Biochemist: The target is the acylphosphatase-like protein MJ1331 from Methanocaldococcaceae: MVASMATTYELRIYGNVECAEFIDKVESLGKLLDVNGVVYVYKDSVRILANFPNEKKRQLFKEIIKDLEDDGGLIKVERIEERDLNTYIEFPNGLNKISTNELKEINKKLDKTISYLENIFNALEKQIKVSEEIRDILKDTFEV

The starting nanobody is: EVQLVESGGGLVQAGGSLRLSCVASGIISSKHPMAWYRQPPGNERDWVATIGRSHEFYADSVKGRFTVSRDNAKNTLYLQMNSLEPEDTATYYCWDYNRGIWGQGTLVTVSS

The predicted pose of the binder on its target:
């Protein structure tokens, strides 16, 4: 059955969010909103690769996550970055916590397009950081 | 411990209105995303509406007829249901996303 073009999204959640309680809340929210995907900790962020039932559910998911708290007030979502992967990854039912090793196994079974886009994106980020560092060095040299 | 208690359900004729309440035994604030779900007889729970910090979201089947709101001074979540249809017959539950708890439910029956 062919429907409208469905794509998988990546979310990157930044803040004081790496605790198990936050991850548990994200998993539970995914179940309630019929979000299928994986959640994991990587590079000081909680990351999600997921399929959402529709745009309304995706926006709802993000708004609720932004407002999640714990009893002690330690959980703090500062920002959420989102990108459309422009491809579809099939996931088991539910939004499930995985390790980095499990993510690597999933990636071996998925469209190489995701890996290619990530490699390009990382190379561009690295190139941008080098340019910013050169600019900062020149700025310090001229402004003393 | 926090509990959620729904009320306001009952029997109403099609085209009528009801207002449901969900009272929390603990504090509900703008920081607590809350939702209404409903379970029609013999079916699974369906999402109805969510109220977050800044926005309210509605299922397509109820948009324009139902309004979710809250009164933080009373620790109460509301669902105003207008233009009720027989298909709205269900047990209505409130849900606290942060605490991961459900209320016991309140039955709404819409007759023709």
């Amino acid at each position: 059955m062919v429907a409208s073009m469905a794509t998988t999204y990546e979310l990157r959640i930044y803040g004081n969010v790496e605790c198990a309680e936050f991850i548990d809340k994200v998993e539970s929210l995914g179940k309630l909103l019929d979000v299928n995907g994986v959640v994991y900790v990587y590079k000081d962020s909680v990351r999600i690769l997921a399929n959402f039932p529709n745009e309304k559910k995706r926006q709802l998911f993000k708004e609720i996550i932004k407002d999640l708290e714990d009893d002690g007030g330690l959980i703090k979502v500062e920002r959420i970055e989102e990108r459309d992967l422009n491809t579809y990854i099939e996931f088991p039912n539910g939004l499930n916590k995985i390790s980095t090793n499990e993510l690597k196994e999933i990636n071996k079974k998925l469209d190489k397009t995701i890996s290619y886009l990530e490699n390009i994106f990382n190379a561009l980020e690295k190139q941008i950081k080098v340019s910013e560092e050169i600019r900062d060095i020149l700025k310090d040299t001229f402004e003393v | 411990e926090v509990q959620l208690v729904e009320s306001g359900g009952g029997l109403v004729q099609a085209g009528g209105s009801l207002r449901l309440s969900c009272v929390a035994s603990g504090i509900i604030s703008s920081k607590h995303p809350m939702a209404w779900y409903r379970q029609p007889p013999g079916n699974e729970r369906d999402w109805v509406a969510t109220i977050g910090r800044s926005h309210e979201f509605y299922a397509d089947s109820v948009k324009g007829r139902f309004t979710v709101s809250r009164d933080n001074a009373k620790n109460t979540l509301y669902l105003q249901m207008n233009s009720l249809e027989p298909e709205d017959t269900a047990t209505y539950y409130c849900w606290d996303y942060n605490r991961g708890i459900w209320g016991q439910g309140t039955l709404v029956t819409v007759s023709s």

Structural biologist: Every structure here, and every judgment about binding, is computed rather than measured.

Biochemist: Numbering each chain sequentially, the first step changes the binder's Y to F at position 97, in CDR3. What happens?

Structural biologist: It is expected to be a weaker binder, so the starting design remains the reference. Y97 rests against the target's hydrophobic L29, L32 and I64. F keeps the ring and drops only the hydroxyl, yet the variant cannot be placed reliably. The contacts don't explain why.

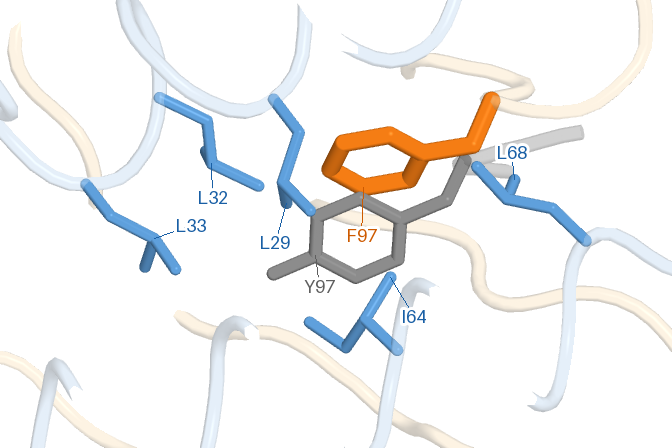
Y to F at position 97, with the old side chain gray, the new one orange, and target residues including L29, L32 and I64 blue. The close-ups each come from a single predicted structure, whose polar contacts are dashed; some don't hold up in repeat predictions, and the text doesn't count them.

Biochemist: And P to I at position 33, in CDR1?

Structural biologist: That is computed to be unfavorable. P33 sits against the target's I64 and D67, whereas the variant has no dependable binding mode. Proline is compact and restricts the backbone, so it may hold the loop in a shape that fits here.

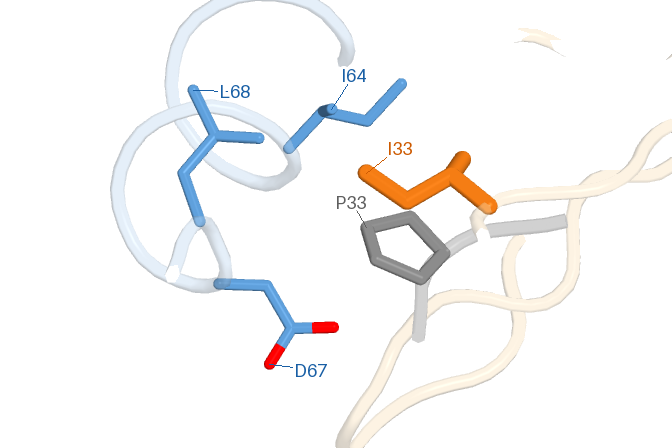
P to I at position 33, beside target I64, D67 and L68.

Biochemist: What about Y to Q at position 97?

Structural biologist: We expect a weaker binder. The ring that covers target L29, L32 and I64 gives way to a flexible polar amide, and the placement becomes uncertain. Q is probably a poor partner for such a greasy patch.

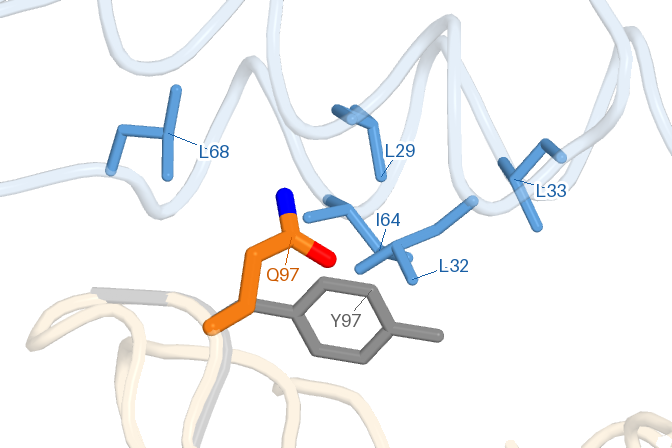
Y to Q at position 97, overlaid on the earlier design's pose near target L29, L32 and I64.

Biochemist: Also in CDR3, what does G to S at position 100 do?

Structural biologist: The change is computed to be favorable and gives a new reference. G100 has no consistent contact, while S100 just brushes target S28. The binder's R99 gains a salt bridge to target D71, although its W47 and F57 lose contact with target K57 and Q59, respectively. Serine is less flexible than glycine and may steady the loop.

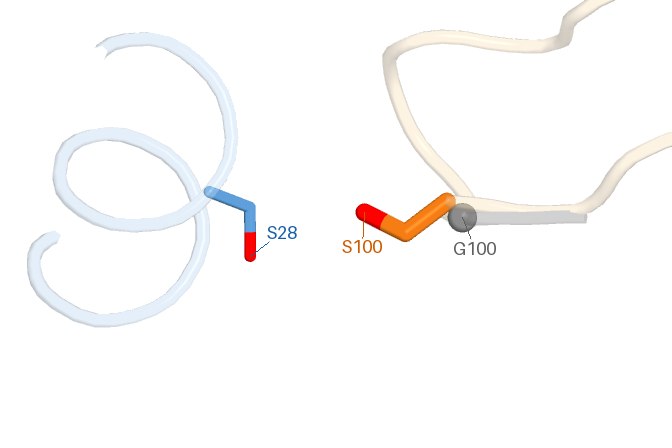
G to S at position 100, next to target S28.

Biochemist: How does Y to I at position 58, in CDR2, compare?

Structural biologist: It is computed to be about neutral, so Y stays. In the reference, Y58 only grazes target K56. I58 hydrogen-bonds to it through the binder's backbone, and the binder's R53 gains packing against target D67. A backbone bond needs no particular side chain, which may explain the tolerance.

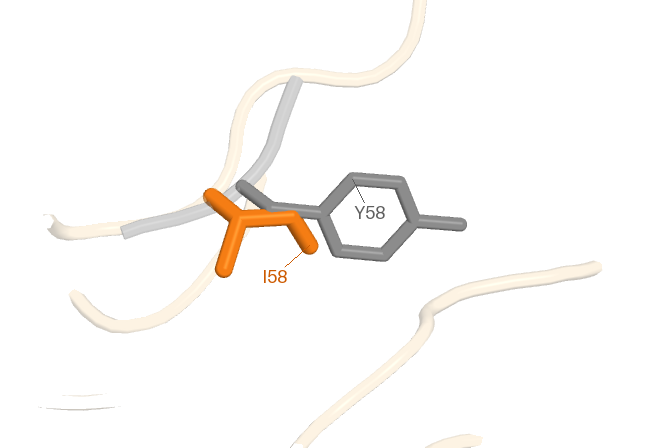
Y to I at position 58, with no target residue near enough to be drawn.

Biochemist: And next door, F to Y at position 57?

Structural biologist: A much weaker binder is expected. F57 lies against target L60 and E63, and with Y no convincing complex emerges. The added hydroxyl may be hard to accommodate in this arrangement.

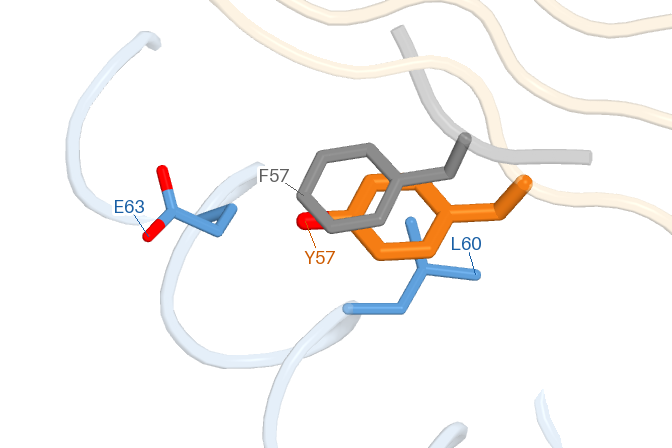
F to Y at position 57, beside target L60 and E63.

Biochemist: Back in CDR1, what about H to Q at position 32?

Structural biologist: Predicted binding is essentially unchanged, and H is retained. Both polar side chains make only glancing contact with target E69, so little seems to depend on the choice.

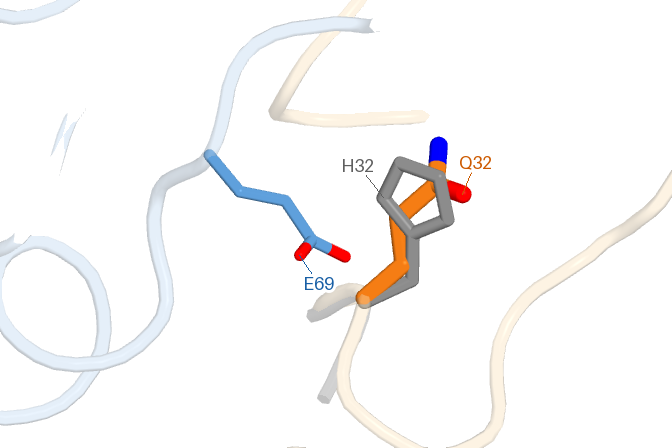
H to Q at position 32, near target E69.

Biochemist: The next step combines H to R at position 55 in CDR2, N to Y at position 98 and S to Y at position 100. How does it fare?

Structural biologist: The combination is computed to be strongly unfavorable. In the reference, H55 and S100 lightly touch target E63 and S28, respectively. N98 does more, hydrogen-bonding through its backbone to target K25, nestling against L68 and E69, and bonding to the E69 backbone. The variant has no reliable placement. Larger side chains may crowd the interface, but no single change can be blamed.

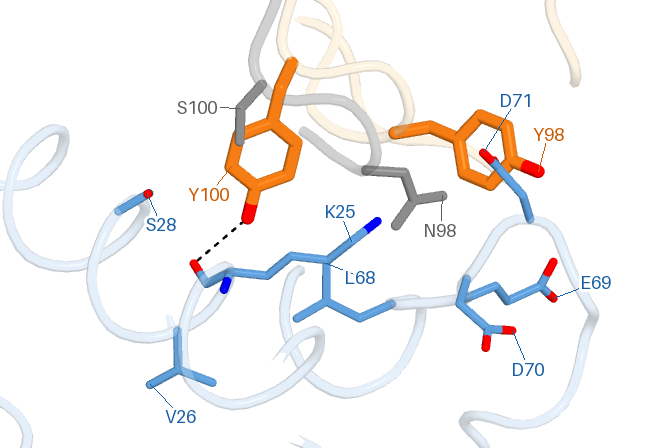
N to Y at position 98 and S to Y at position 100, among target residues including K25, S28, L68 and E69.

Biochemist: What about P to R at position 33, Y to L at position 97 and S to L at position 100 together?

Structural biologist: That design is expected to be a far weaker binder. It replaces the proline against target I64 and D67, the ring over L29, L32 and I64, and the serine near S28, and its position on the target becomes unclear. A charge beside I64 or the missing ring could contribute, but the effects can't be separated.

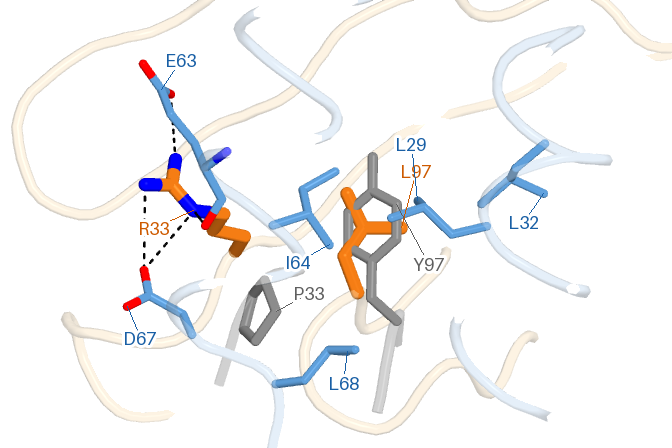
P to R at position 33 and Y to L at position 97, with target residues including L29, L32, I64 and D67.

Biochemist: And R to S at position 53, in CDR2?

Structural biologist: This is expected to be a much stronger binder, and it becomes the reference. R53 makes a salt bridge and a backbone hydrogen bond to target D67. S53 gives up the salt bridge, but bonds through its backbone to target E63 and D67 and through its hydroxyl to K66 and D67. The backbones of binder S54 and H55 also gain bonds to E63, and W47 regains target K57. A short polar side chain probably lets the loop settle closely onto the helix.

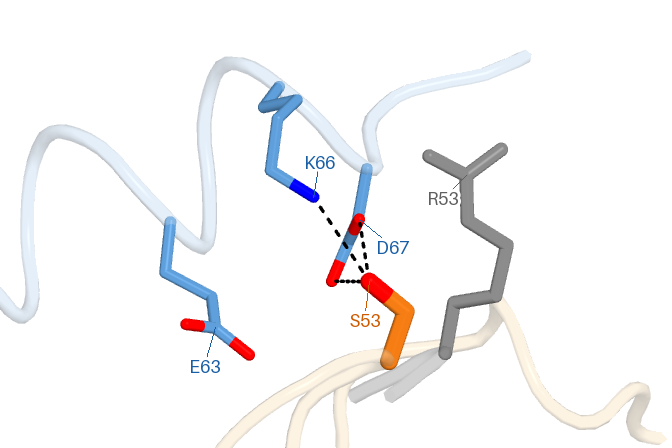
R to S at position 53, facing target E63, K66 and D67.

Biochemist: With S53 in place, what does F to Y at position 57 do?

Structural biologist: Again it is computed to be highly unfavorable. F57 now contacts target Q59, L60 and E63, while Y57 keeps only L60 and E63. The binder also loses W47's packing on target K57 and S53's backbone bond to E63, suggesting that the hydroxyl nudges the surrounding surface out of position.

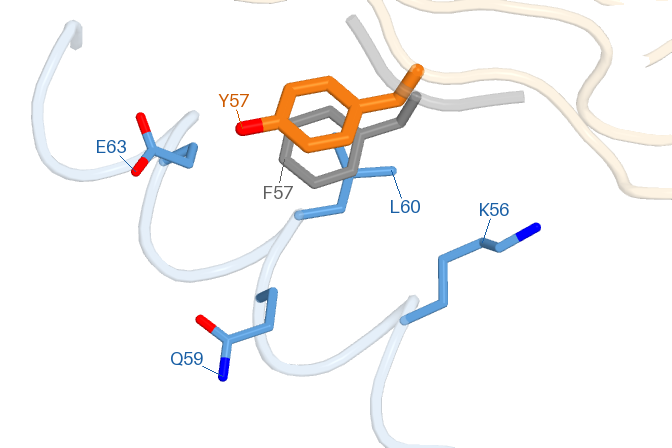
F to Y at position 57, among target K56, Q59, L60 and E63.

Biochemist: And Y to F at position 97 on this reference?

Structural biologist: The expectation is a weaker binder. The nanobody adopts a different pose, with F97 still on target L29 and L32 but leaving I64 for S28, which it touches and bonds to through its backbone. In this setting the hydroxyl may help fix the orientation, though no bond from it is evident.

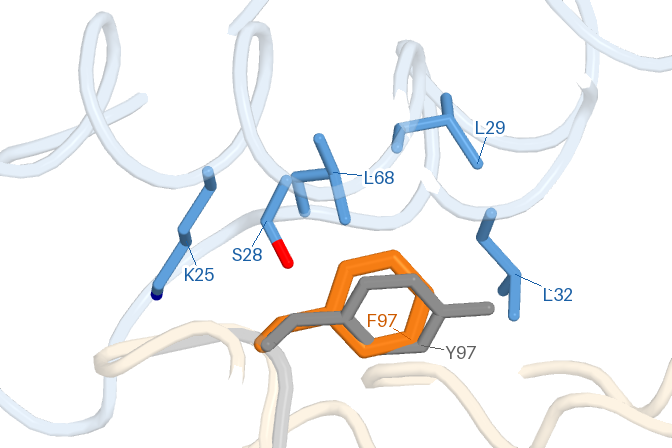
Y to F at position 97, with the old binder overlaid on the new pose near target S28, L29 and L32.

Biochemist: What happens with S to A at position 53?

Structural biologist: That is computed to be very unfavorable. Alanine lacks the hydroxyl that bonds to target K66 and D67, and the complex can no longer be modelled with confidence. Taken with the arginine result, this suggests the site needs hydrogen bonding as well as small size.

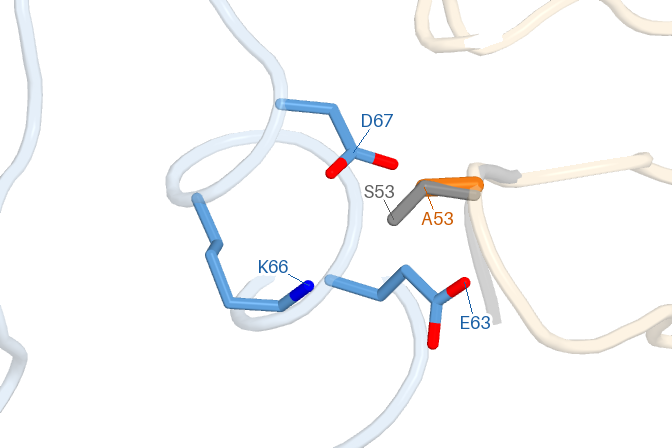
S to A at position 53, overlaid on the earlier design's pose beside target E63, K66 and D67.

Biochemist: Now take H to Y at position 55, F to Y at position 57 and Y to F at position 97. What results?

Structural biologist: Together they are computed to be roughly neutral, so the reference stands. H55 contacts and hydrogen-bonds to target E63. The longer Y55 spans L60, E63 and D67, bonding to D67 and the E63 backbone. Y57 adds target K56 to that position's contacts, and F97 covers L29, L32 and I64 as Y did.

Elsewhere, binder K31 and T50 gain packing on target D67 and I64, respectively, and binder Y37 bonds to the target's L32 backbone. Binder S53 and S54 lose their backbone bonds to E63, and N98 loses target L68. Since the changes at 57 and 97 are each predicted to hurt alone, Y55 may compensate, but it is not tested by itself.

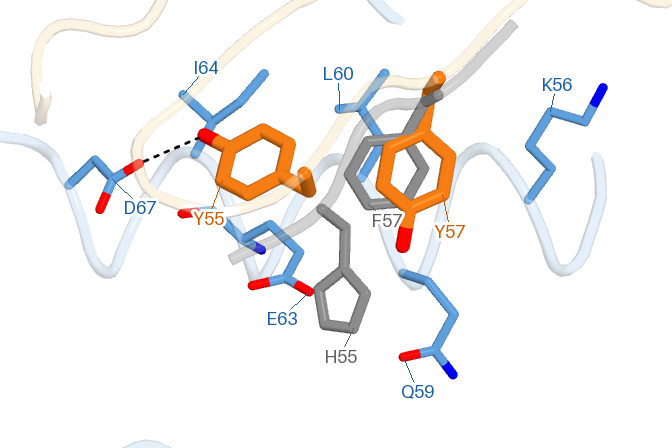
H to Y at position 55 and F to Y at position 57, with target residues including K56, L60, E63 and D67.

Biochemist: What about S to H at position 54, in CDR2?

Structural biologist: It is expected to be a weaker binder. Both residues make the same backbone hydrogen bond to target E63, so the contacts offer no explanation. The bulkier ring might suit the loop less well.

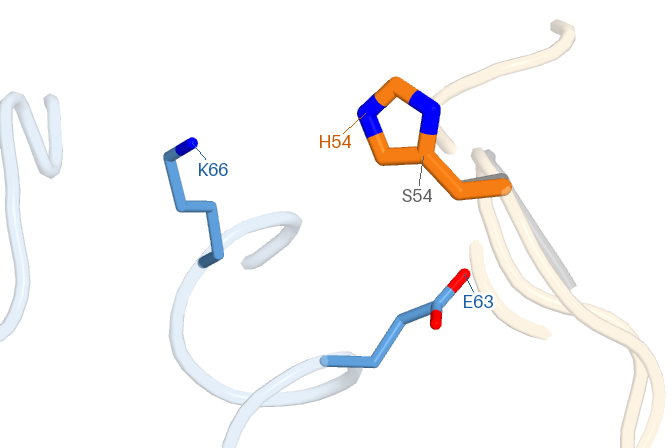
S to H at position 54, near target E63 and K66.

Biochemist: And H to Y at position 55, with W to I at position 95 and Y to F at position 97 in CDR3?

Structural biologist: This set is computed to be favorable, and all three changes are carried forward. Y55 extends beyond H55's partner, target E63, to lie against D67 too, bonding to D67 and the E63 backbone. W95 rests on target L32, which the smaller I95 hardly reaches, while F97 preserves the contacts with L29, L32 and I64.

Binder Y37 gains its bond to the L32 backbone and F57 reaches target K56. Again, binder S53 and S54 lose their backbone bonds to E63, and N98 loses L68. This design differs from the neutral combination at both 57 and 95, so no one change earns the credit.

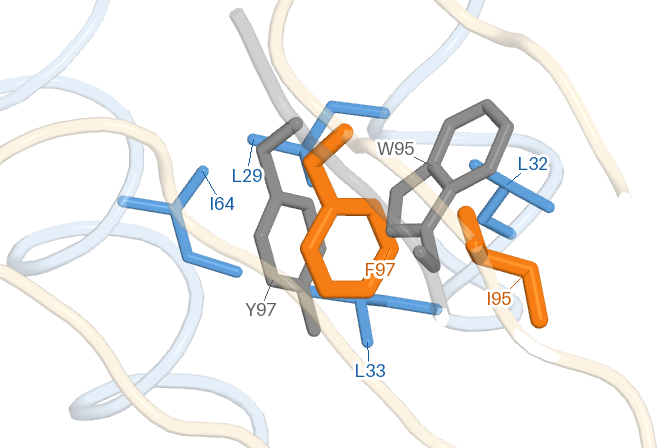
W to I at position 95 and Y to F at position 97, beside target L29, L32, L33 and I64.

Biochemist: Which design is best overall?

Structural biologist: That one, which carries S53, Y55, I95, F97 and S100. It has a confidently predicted interface and is expected to be a much stronger binder than the start. Its sequence is: EVQLVESGGGLVQAGGSLRLSCVASGIISSKHPMAWYRQPPGNERDWVATIGSSYEFYADSVKGRFTVSRDNAKNTLYLQMNSLEPEDTATYYCIDFNRSIWGQGTLVTVSS

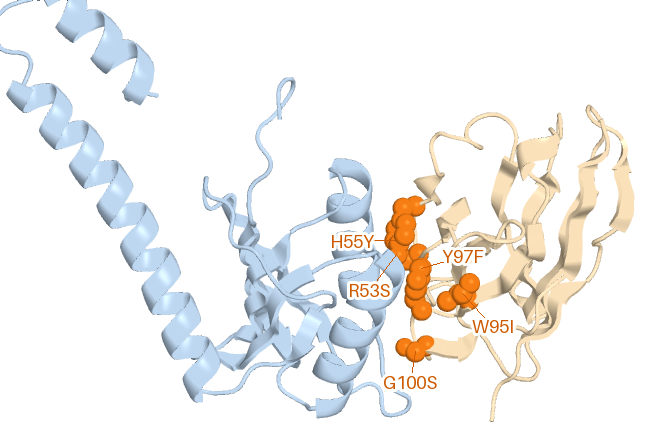
The whole final complex, with the target pale blue, the binder pale orange and side chains that differ from the start as orange spheres.

Biochemist: So what does this target want from a binder?

Structural biologist: The predictions favor aromatic cover for its hydrophobic helical surface. Binder position 97 puts a ring on target L29, L32 and I64, framework Y37 and W102 also meet L32, and W47 and F57 cover L60. The binder's compact P33 fits against I64 and D67.

Around that core they favor close hydrogen bonding, above all from the binder's small S53 to target D67, joined by Y55 bridging E63 and D67 in the best combination. Binder N98 holds target K25 and E69, and D60 pairs with target K56, though it is never varied. Serine is preferred to glycine at 100, while 32 and 58 each tolerate the replacement tried.

They argue against R or A at 53, H at 54, I at 33 and Q at 97, and against adding a hydroxyl at 57 or removing one at 97 as a lone change. F97 is part of a predicted gain only alongside Y55 and I95, so those three are best kept together.